# Design review: an antibody Fv against a Bacteroidota globin domain

The starting design is an antibody Fv that sits across the helices and an adjoining loop of a globin domain-containing protein from Bacteroidota. Every structure and every effect on binding described here comes from computation, not experiment.

Target sequence: MKPEQIKLVKKTWKILMGINPTIIGDAFYSKLFTDHPAIRKLFPSDMNQQYIKLVDMLTSIIMNLDHLESVSEEIIAMSNRHTGYGVKPAHYEMVRSALLWTLQKGLGAEWSDDIENAWIACYQSLADTMIQNS

Starting design: VH: QVQLVQSGAEVKKPGASVKVSCKASGYTEGVDWFHWVRQAPGQGLEWMGRIIEDDDDIKYAPRLQDRVTMTRDTSTSTVYMELSSLRSEDTAVYYCARGIGGPFNSFQYWGQGTTVTVSS VL: DVVMTQSPLSLPVTLGQPASISCKSSQSLDDNGFFTLLNWFQQRPGQSPRRLIYEVSKRDSGVPDRFSGSGSGTDFTLKISRVEAEDVGVYYCMQANYTPSTFGQGTRLEIK

Predicted structure:
Amino acid sequence: MKPEQIKLVKKTWKILMGINPTIIGDAFYSKLFTDHPAIRKLFPSDMNQQYIKLVDMLTSIIMNLDHLESVSEEIIAMSNRHTGYGVKPAHYEMVRSALLWTLQKGLGAEWSDDIENAWIACYQSLADTMIQNS
Amino acid sequence: QVQLVQSGAEVKKPGASVKVSCKASGYTEGVDWFHWVRQAPGQGLEWMGRIIEDDDDIKYAPRLQDRVTMTRDTSTSTVYMELSSLRSEDTAVYYCARGIGGPFNSFQYWGQGTTVTVSS
Amino acid sequence: DVVMTQSPLSLPVTLGQPASISCKSSQSLDDNGFFTLLNWFQQRPGQSPRRLIYEVSKRDSGVPDRFSGSGSGTDFTLKISRVEAEDVGVYYCMQANYTPSTFGQGTRLEIK
């Protein structure tokens, strides 16, 4: 990732954290399950704690984008949890699409092509790290 | 307590430039949003642009984008708006506004306003 | 640009009576983002604007509960349940769902 892309991801995430984390998590999982209903069965019936866990884990990873190795344990834990639910690497594109939609809707008028490209690069770095440590 | 204190009134001739300052005080956690809004005599409010934090993330109103420049000095907690090629229709009170956190907190705090008069 | 149209532009009200101000946008504010960023401001004579309502219906800190906001899509309303003398001023709606942010023309509230 370019330094300016890291700055954009950190800044836009900080803007979103001015919003209740449950709202962001709910939007993400609702979009994911609406677009891909078959995935719903892979997740627990009560999603409230999943919303909070998603936001907390993403926050930790984003704050350490300069040094992803320092959050490798958090990335490994996320990878293991998704594998325990039966989530496969083929599902990562579905997750990326839902994540980008959620970010666009959260940022509204602030959304731009530069922000989209920065988050695509961020997601790719995260996905590569999860694949290498799985 | 958040406070915004603007620079004093200015009288300018057409074709000149004006630079208005807005000094912010009061610490808060979260993303800083600074907006500039102007109000011509007897008229409504017009959004001029906004700057977010110290990243130089700036958006200008399209109608003004070729004449307005916004900057921030983080060491003094001061935001500046400079309007060039002044015309008589630029006579207005210029307000800075600040919001902290998410986008719904924009325009939460307002400066006292700076009167700019453009006359020949 | 999204045009915000207020009505009425002049609103004489008897002290203690209700007041209602309409704001209409030229396009839906529900279609860009999770949040409908429709705000209401009060500007008393000789003063800076003060935010009253954000996100359609949420009152800002220190705003009396006689002020309420409602609406969706393109149609929004500010209501004052019982007008007091201190409510004299100009009221503006504003949208922040689209860049540039735009204000309504203002509604001048007066005690008759």
């Amino acid at each position: 990732m370019k330094p300016e892309q890291i700055k954009l991801v950190k800044k836009t995430w900080k803007i979103l954290m001015g919003i209740n984390p449950t709202i962001i998590g709910d939007a993400f999982y609702s979009k994911l399950f609406t677009d891909h209903p078959a995935i719903r069965k892979l997740f627990p019936s009560d999603m409230n704690q999943q919303y909070i866990k998603l936001v907390d884990m993403l926050t930790s990873i984003i704050m350490n984008l300069d040094h992803l190795e320092s959050v490798s344990e958090e990335i490994i834990a996320m990878s293991n949890r998704h594998t325990g639910y039966g989530v496969k690497p083929a599902h990562y594109e579905m997750v990326r699409s839902a994540l980008l939609w959620t970010l666009q809707k959260g940022l509204g008028a602030e959304w731009s092509d530069d922000i989209e490209n920065a988050w695509i690069a961020c997601y790719q770095s995260l996905a590569d790290t999860m694949i290498q440590n799985s | 307590q958040v406070q915004l204190v603007q620079s004093g009134a200015e009288v300018k001739k057409p074709g000149a430039s004006v630079k208005v300052s807005c000094k912010a005080s009061g610490y808060t956690e979260g993303v800083d949003w600074f907006h500039w809004v102007r109000q011509a005599p007897g008229q409504g409010l017009e959004w001029m642009g906004r700057i977010i934090e110290d990243d130089d993330d700036i958006k200008y109103a399209p109608r003004l984008q070729d004449r307005v420049t916004m900057t921030r000095d983080t060491s003094t907690s001061t935001v500046y708006m400079e309007l060039s090629s002044l015309r008589s229709e630029d006579t207005a009170v210029y307000y800075c506004a600040r919001g902290i956190g998410g986008p719904f907190n924009s325009f939460q705090y307002w400066g006292q306003g700076t009167t700019v008069t453009v006359s020949s | 640009d999204v045009v915000m149209t207020q009505s009425p532009l002049s609103l004489p009200v008897t002290l203690g009576q209700p007041a209602s101000i309409s704001c209409k946008s030229s396009q839906s504010l529900d279609d860009n983002g999770f949040f409908t960023l429709l705000n209401w401001f009060q500007q008393r004579p000789g003063q800076s604007p003060r935010r009253l309502i954000y996100e359609v219906s949420k009152r800002d800190s220190g705003v009396p509960d006689r002020f309420s906001g409602s609406g969706s899509g393109t149609d929004f309303t500010l209501k004052i349940s019982r007008v007091e003398a201190e409510d004299v001023g100009v009221y503006y709606c504003m949208q922040a769902n689209y860049t540039p942010s735009t204000f309504g023309q203002g509604t001048r509230l007066e005690i008759k």

Numbering is sequential along each chain, and binder residues are marked VH or VL. The VH side of the interface is largely charged: VH R50, E53 and D57 form salt bridges with target E110, K14 and K11, respectively, and VH K59 hydrogen-bonds to the backbone of target A109. VH V31 rests against target K14 and I15, and VH W33 against target I15 and E110.

VL contributes mainly through CDR-L1. VL F34 lies against target A27, W101, T102, K105 and G106 and makes a main-chain hydrogen bond with K105. VL N32 touches target G108, and VL F35 touches target I19.

## VH W33->F

With VH W33->F, the predicted association with the target deteriorates. The tryptophan in CDR-H1 spans target I15 and E110, and a smaller ring may support this arrangement less well. The mutant cannot be placed reliably on the target, however, so the cause is uncertain. The starting design remains the parent, the best design so far and the basis for the next mutant.

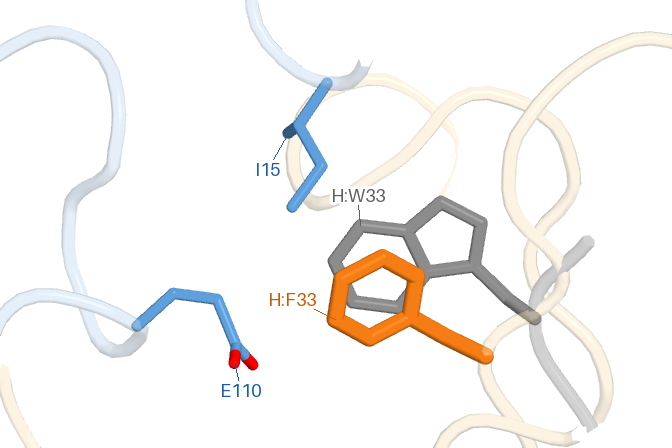
VH W33->F is shown with the old side chain in gray, the new one in orange, and target I15 and E110 in blue. Dashes in these pictures mark polar contacts in a single prediction; only those that persist from model to model count as bonds in the text.

## VH D57->Q

After VH D57->Q, the binder is expected to bind more loosely than the parent. The aspartate in CDR-H2 lies against target K11 and pairs with its charge. Glutamine is polar but neutral, so a lost salt bridge is the likely cost, although the mutant's model is too uncertain to show it. The aspartate stays.

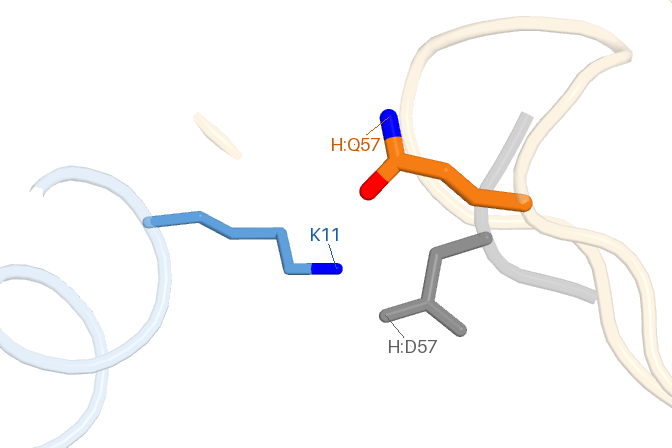
VH D57->Q is shown near target K11, with the mutant laid onto the parent's pose.

## VL L37->Y

Introducing VL L37->Y greatly raises the predicted affinity. The leucine in CDR-L1 makes no consistent contact, whereas the longer tyrosine hydrogen-bonds to the backbone of target G106. That glycine lies near a helix end, where backbone carbonyls are often free to accept a hydrogen bond.

The binder also shifts. VH F104 meets target G18, VL N32 moves from target G108 to W101, and VL F34 trades target W101 for D26. The salt bridge between VH E53 and target K14 is lost. The gain probably reflects both the new bond and the new seating, and this mutant becomes the parent.

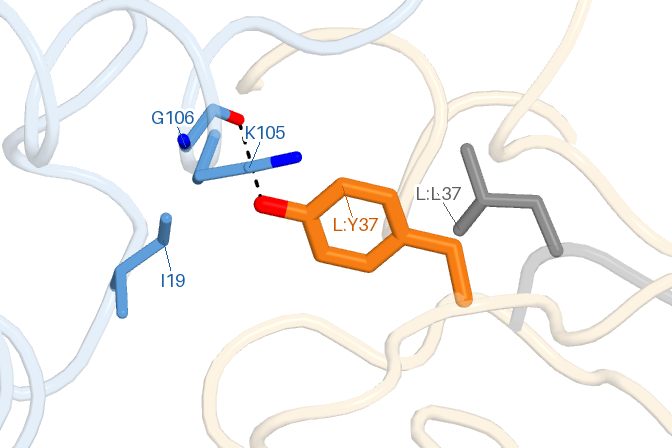
VL L37->Y is shown with target I19, K105 and G106.

## VH K59->Y

The complex bearing VH K59->Y is predicted to be much looser than the parent's. The lysine in CDR-H2 donates a hydrogen bond to the backbone of target A109. A rigid ring may be unable to reach that loop as the flexible lysine does, but no dependable pose is available to check this. The substitution is dropped.

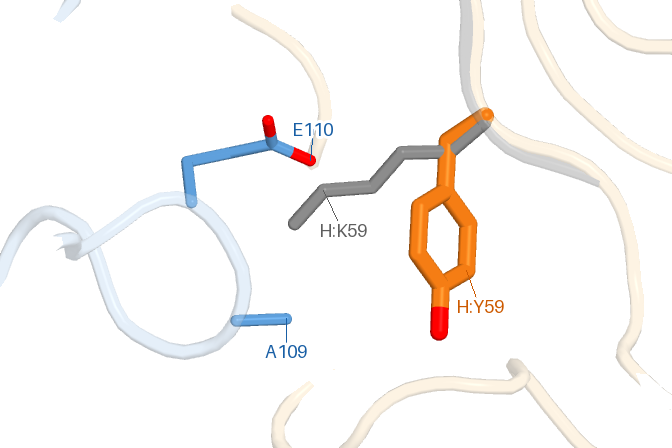
VH K59->Y is shown beside target A109 and E110, with the mutant overlaid on the parent's pose.

## VH W33->F on the VL Y37 parent

The VH W33->F mutant, now made alongside VL Y37, is computed to bind more strongly than the parent. Phenylalanine keeps the contacts with target I15 and E110. Elsewhere, VH P103 gains contact with target L107, and VL Y37 settles against target G106 and G108.

The same substitution was unfavorable in the starting design, so its effect depends on the background. Plausibly, the smaller ring lets the shifted binder fit more closely around the loop. This mutant becomes the parent.

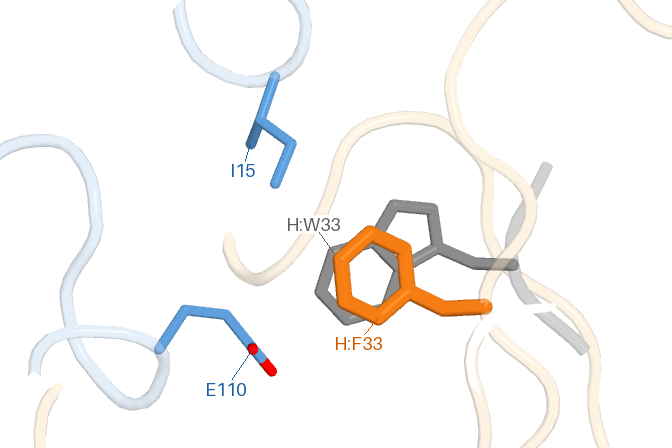
VH W33->F is shown with target I15 and E110.

## VL T99->F

With VL T99->F, the modelled association improves. The threonine in CDR-L3 only grazes target A109, while phenylalanine rests fully against it. The larger nonpolar surface probably covers the alanine's methyl group better. VL F99 is carried forward.

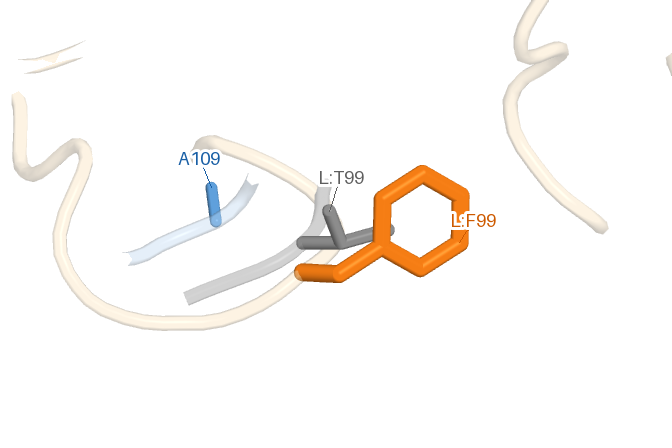
VL T99->F is shown next to target A109.

## VL F35->Y

After VL F35->Y, the binder is predicted to bind more loosely. In the parent, this CDR-L1 phenylalanine nestles among target I19, I24, A27, T102, K105 and G106. Tyrosine loses I24 and T102, which suggests that its hydroxyl is poorly accommodated in a snug, largely nonpolar site. New contacts from VH I52 and D57 to target K11 apparently do not compensate, and the parent is kept.

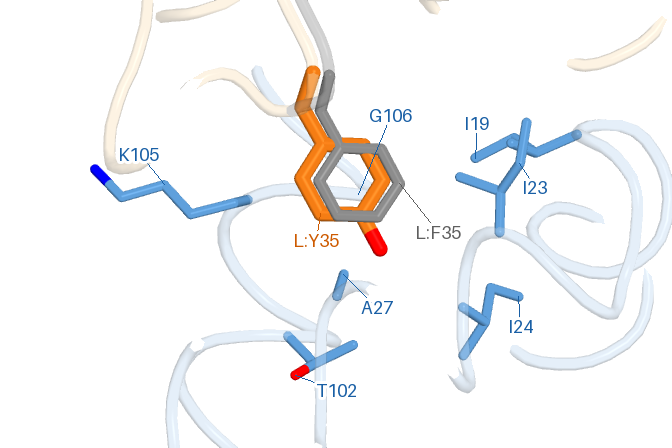
VL F35->Y is shown among target I19, I23, I24, A27, T102, K105 and G106.

## VH F33->H + VL D31->N

Introducing VH F33->H + VL D31->N raises the computed affinity. The histidine keeps contact with target I15 but gives up E110. In CDR-L1, the asparagine loses the aspartate's hydrogen bond to target W101, still lies against that ring, and adds contact with target K105. This mutant alone cannot show which substitution is responsible. Both pass into the new parent.

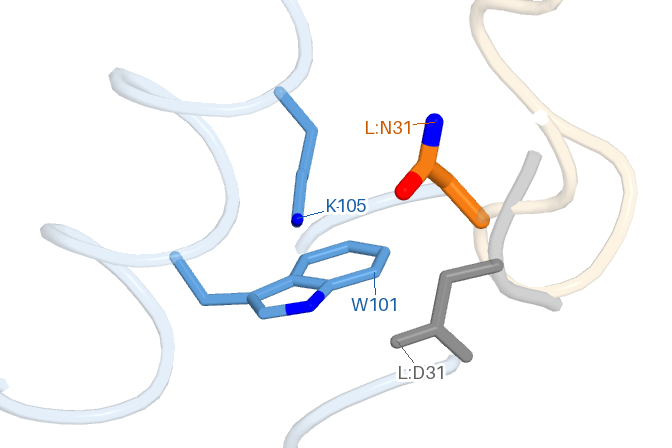
VL D31->N is shown with target W101 and K105.

## VL N31->D

The complex bearing VL N31->D is expected to be far looser than the parent's. The aspartate still touches target W101 but loses K105. Because VH H33 stays in place, this reversal isolates the asparagine and shows that it matters in this background.

Charge alone would favor an aspartate near a lysine, yet no salt bridge appears. A neutral amide may simply be less costly to shield from water beside the tryptophan. VL N31 is retained.

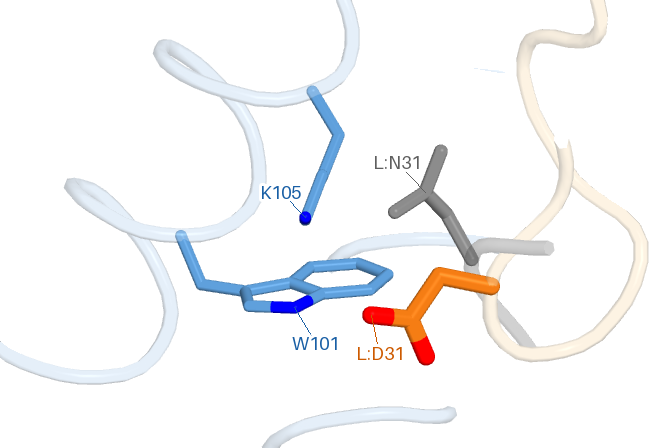
VL N31->D is shown with target W101 and K105.

## VH D57->L

The VH D57->L mutant is predicted to bind much less strongly than the parent. Leucine cannot replace the salt bridge to target K11, and the mutant has no trustworthy placement on the target. Since glutamine also fares poorly here, the negative charge is probably what this position supplies. The parent is unchanged.

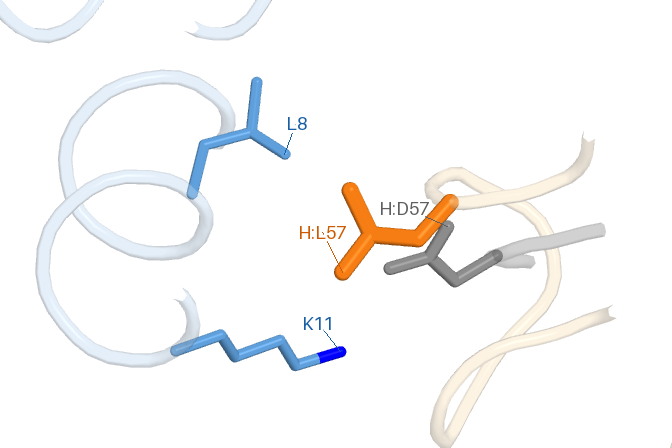
VH D57->L is shown near target L8 and K11.

## VL N97->T

With VL N97->T, the computed association weakens. Either residue in CDR-L3 makes the same main-chain hydrogen bond with target A109, so the local contact does not explain the result. Elsewhere, VH R50 loses its salt bridge to target E110, which instead gains a hydrogen bond from VH H33 and contact with VH I52. Whether that exchange causes the decline is unclear. VL N97 stays.

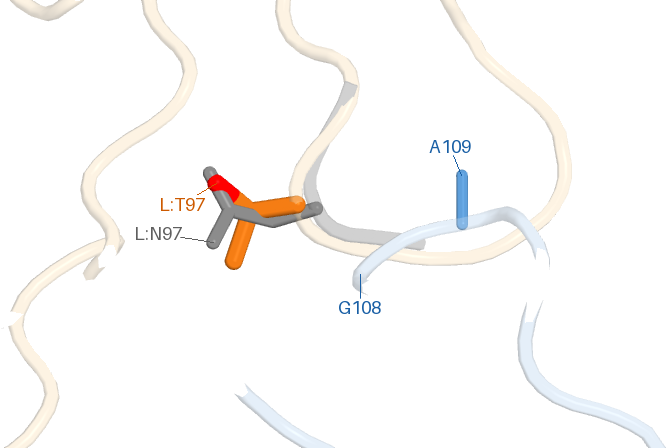
VL N97->T is shown beside target G108 and A109.

## VH G102->S + VL N31->D

After VH G102->S + VL N31->D, the binder is expected to bind far more loosely. The glycine in CDR-H3 just brushes target I15, and the serine finds no stable partner. VL D31 loses target W101 and only skims K105.

The binder shifts as well. VH H33 leaves target I15, VH P103 moves from target L107 to I15, and VH F104 moves from target G18 to L107 and E110. The aspartate is already very costly alone, so the serine's share cannot be judged. Neither is kept.

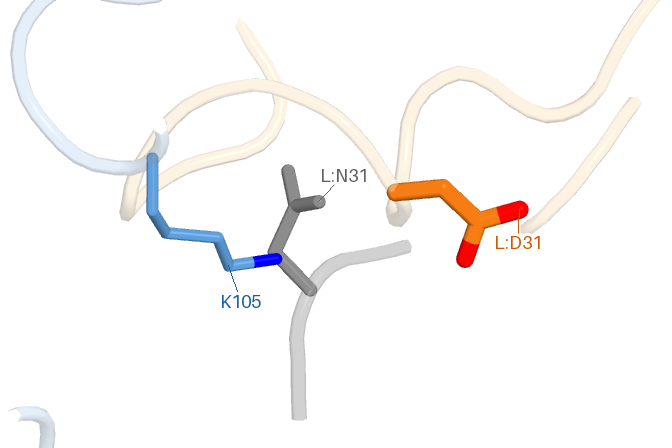
VL N31->D is shown near target K105, with the parent laid onto the mutant's pose.

## VH P103->L + VL Y37->W

Introducing VH P103->L + VL Y37->W lowers the predicted affinity. In CDR-H3, leucine keeps the proline's contact with target E110 but loses L107. The tryptophan hydrogen-bonds to the backbone of target K105 as well as G106, and trades contact with target G108 for I19. VH H33 also loses target I15.

The lost nonpolar contacts may outweigh the added hydrogen bond, but neither substitution is tested alone. The parent stands.

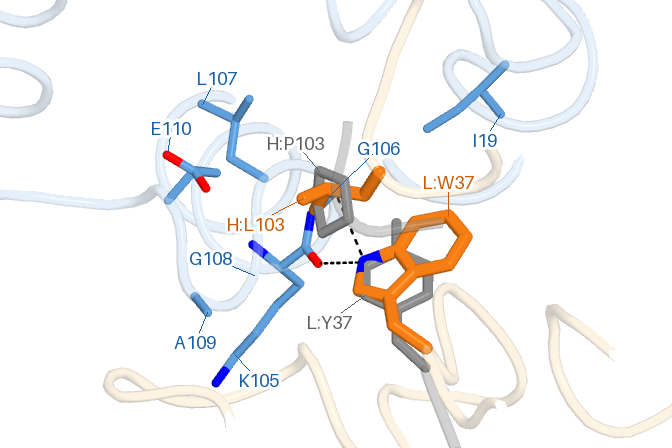
VL Y37->W and VH P103->L are shown with target I19 and the stretch from K105 to E110.

## VH R50->H

The complex bearing VH R50->H is predicted to be about as tight as the parent's. In CDR-H2, the arginine's salt bridge to target E110 gives way to simple contact. VH H33 gains a hydrogen bond to that glutamate, while VH I52 comes to rest against it and adds a backbone hydrogen bond with target K11. These gains may offset the lost charge pair. With no clear advantage to the mutant, the parent keeps VH R50.

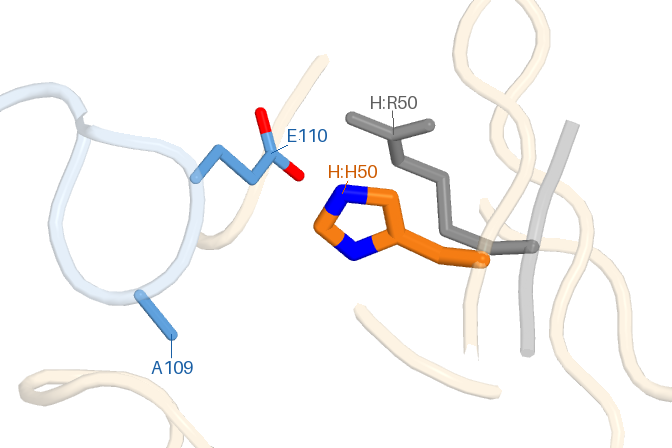
VH R50->H is shown with target A109 and E110.

## The resulting design

The best design overall carries VH W33->H + VL D31->N + VL L37->Y + VL T99->F. It is predicted to bind far more tightly than the starting design, and its interface is modelled with confidence.

Final design: VH: QVQLVQSGAEVKKPGASVKVSCKASGYTEGVDHFHWVRQAPGQGLEWMGRIIEDDDDIKYAPRLQDRVTMTRDTSTSTVYMELSSLRSEDTAVYYCARGIGGPFNSFQYWGQGTTVTVSS VL: DVVMTQSPLSLPVTLGQPASISCKSSQSLDNNGFFTYLNWFQQRPGQSPRRLIYEVSKRDSGVPDRFSGSGSGTDFTLKISRVEAEDVGVYYCMQANYFPSTFGQGTRLEIK

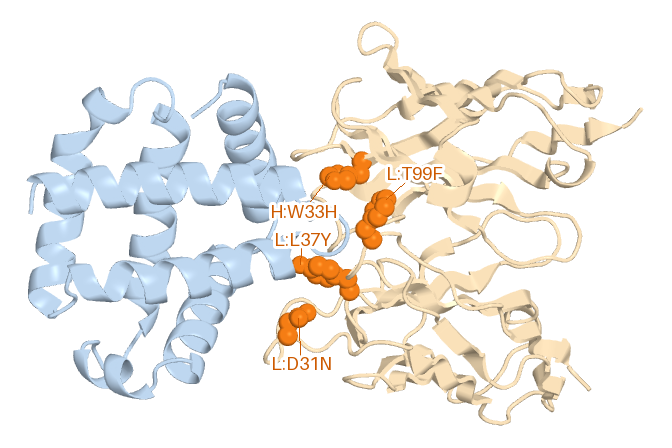
The whole final complex is shown with the target in pale blue, the binder in pale orange, and side chains that differ from the start as orange spheres.

## What this target wants from a binder

The predictions favor close engagement of the target's helix end and loop from G106 to E110. Tyrosine at VL 37 reaches the target G106 backbone, and phenylalanine at VL 99 covers target A109, which also makes main-chain hydrogen bonds with VL A96 and N97. Along the helices, they favor a neutral amide at VL 31 against target W101 and K105, and a nonpolar ring at VL 35 near target I24 and T102. VL F34 and VH P103 and F104 extend the nonpolar contact.

On VH, the models favor aspartate at 57 opposite target K11 and lysine over tyrosine at 59, while position 50 accepts arginine or histidine. Once VL Y37 is present, a ring smaller than tryptophan suits VH 33 against target I15, though histidine is not shown to be better than phenylalanine.

The predictions argue against a carboxylate at VL 31, a hydroxyl on the VL 35 ring, a neutral residue at VH 57, threonine at VL 97, and the bulkier pairing of VH L103 with VL W37. They also favor retesting a rejected substitution after the binder changes its seating.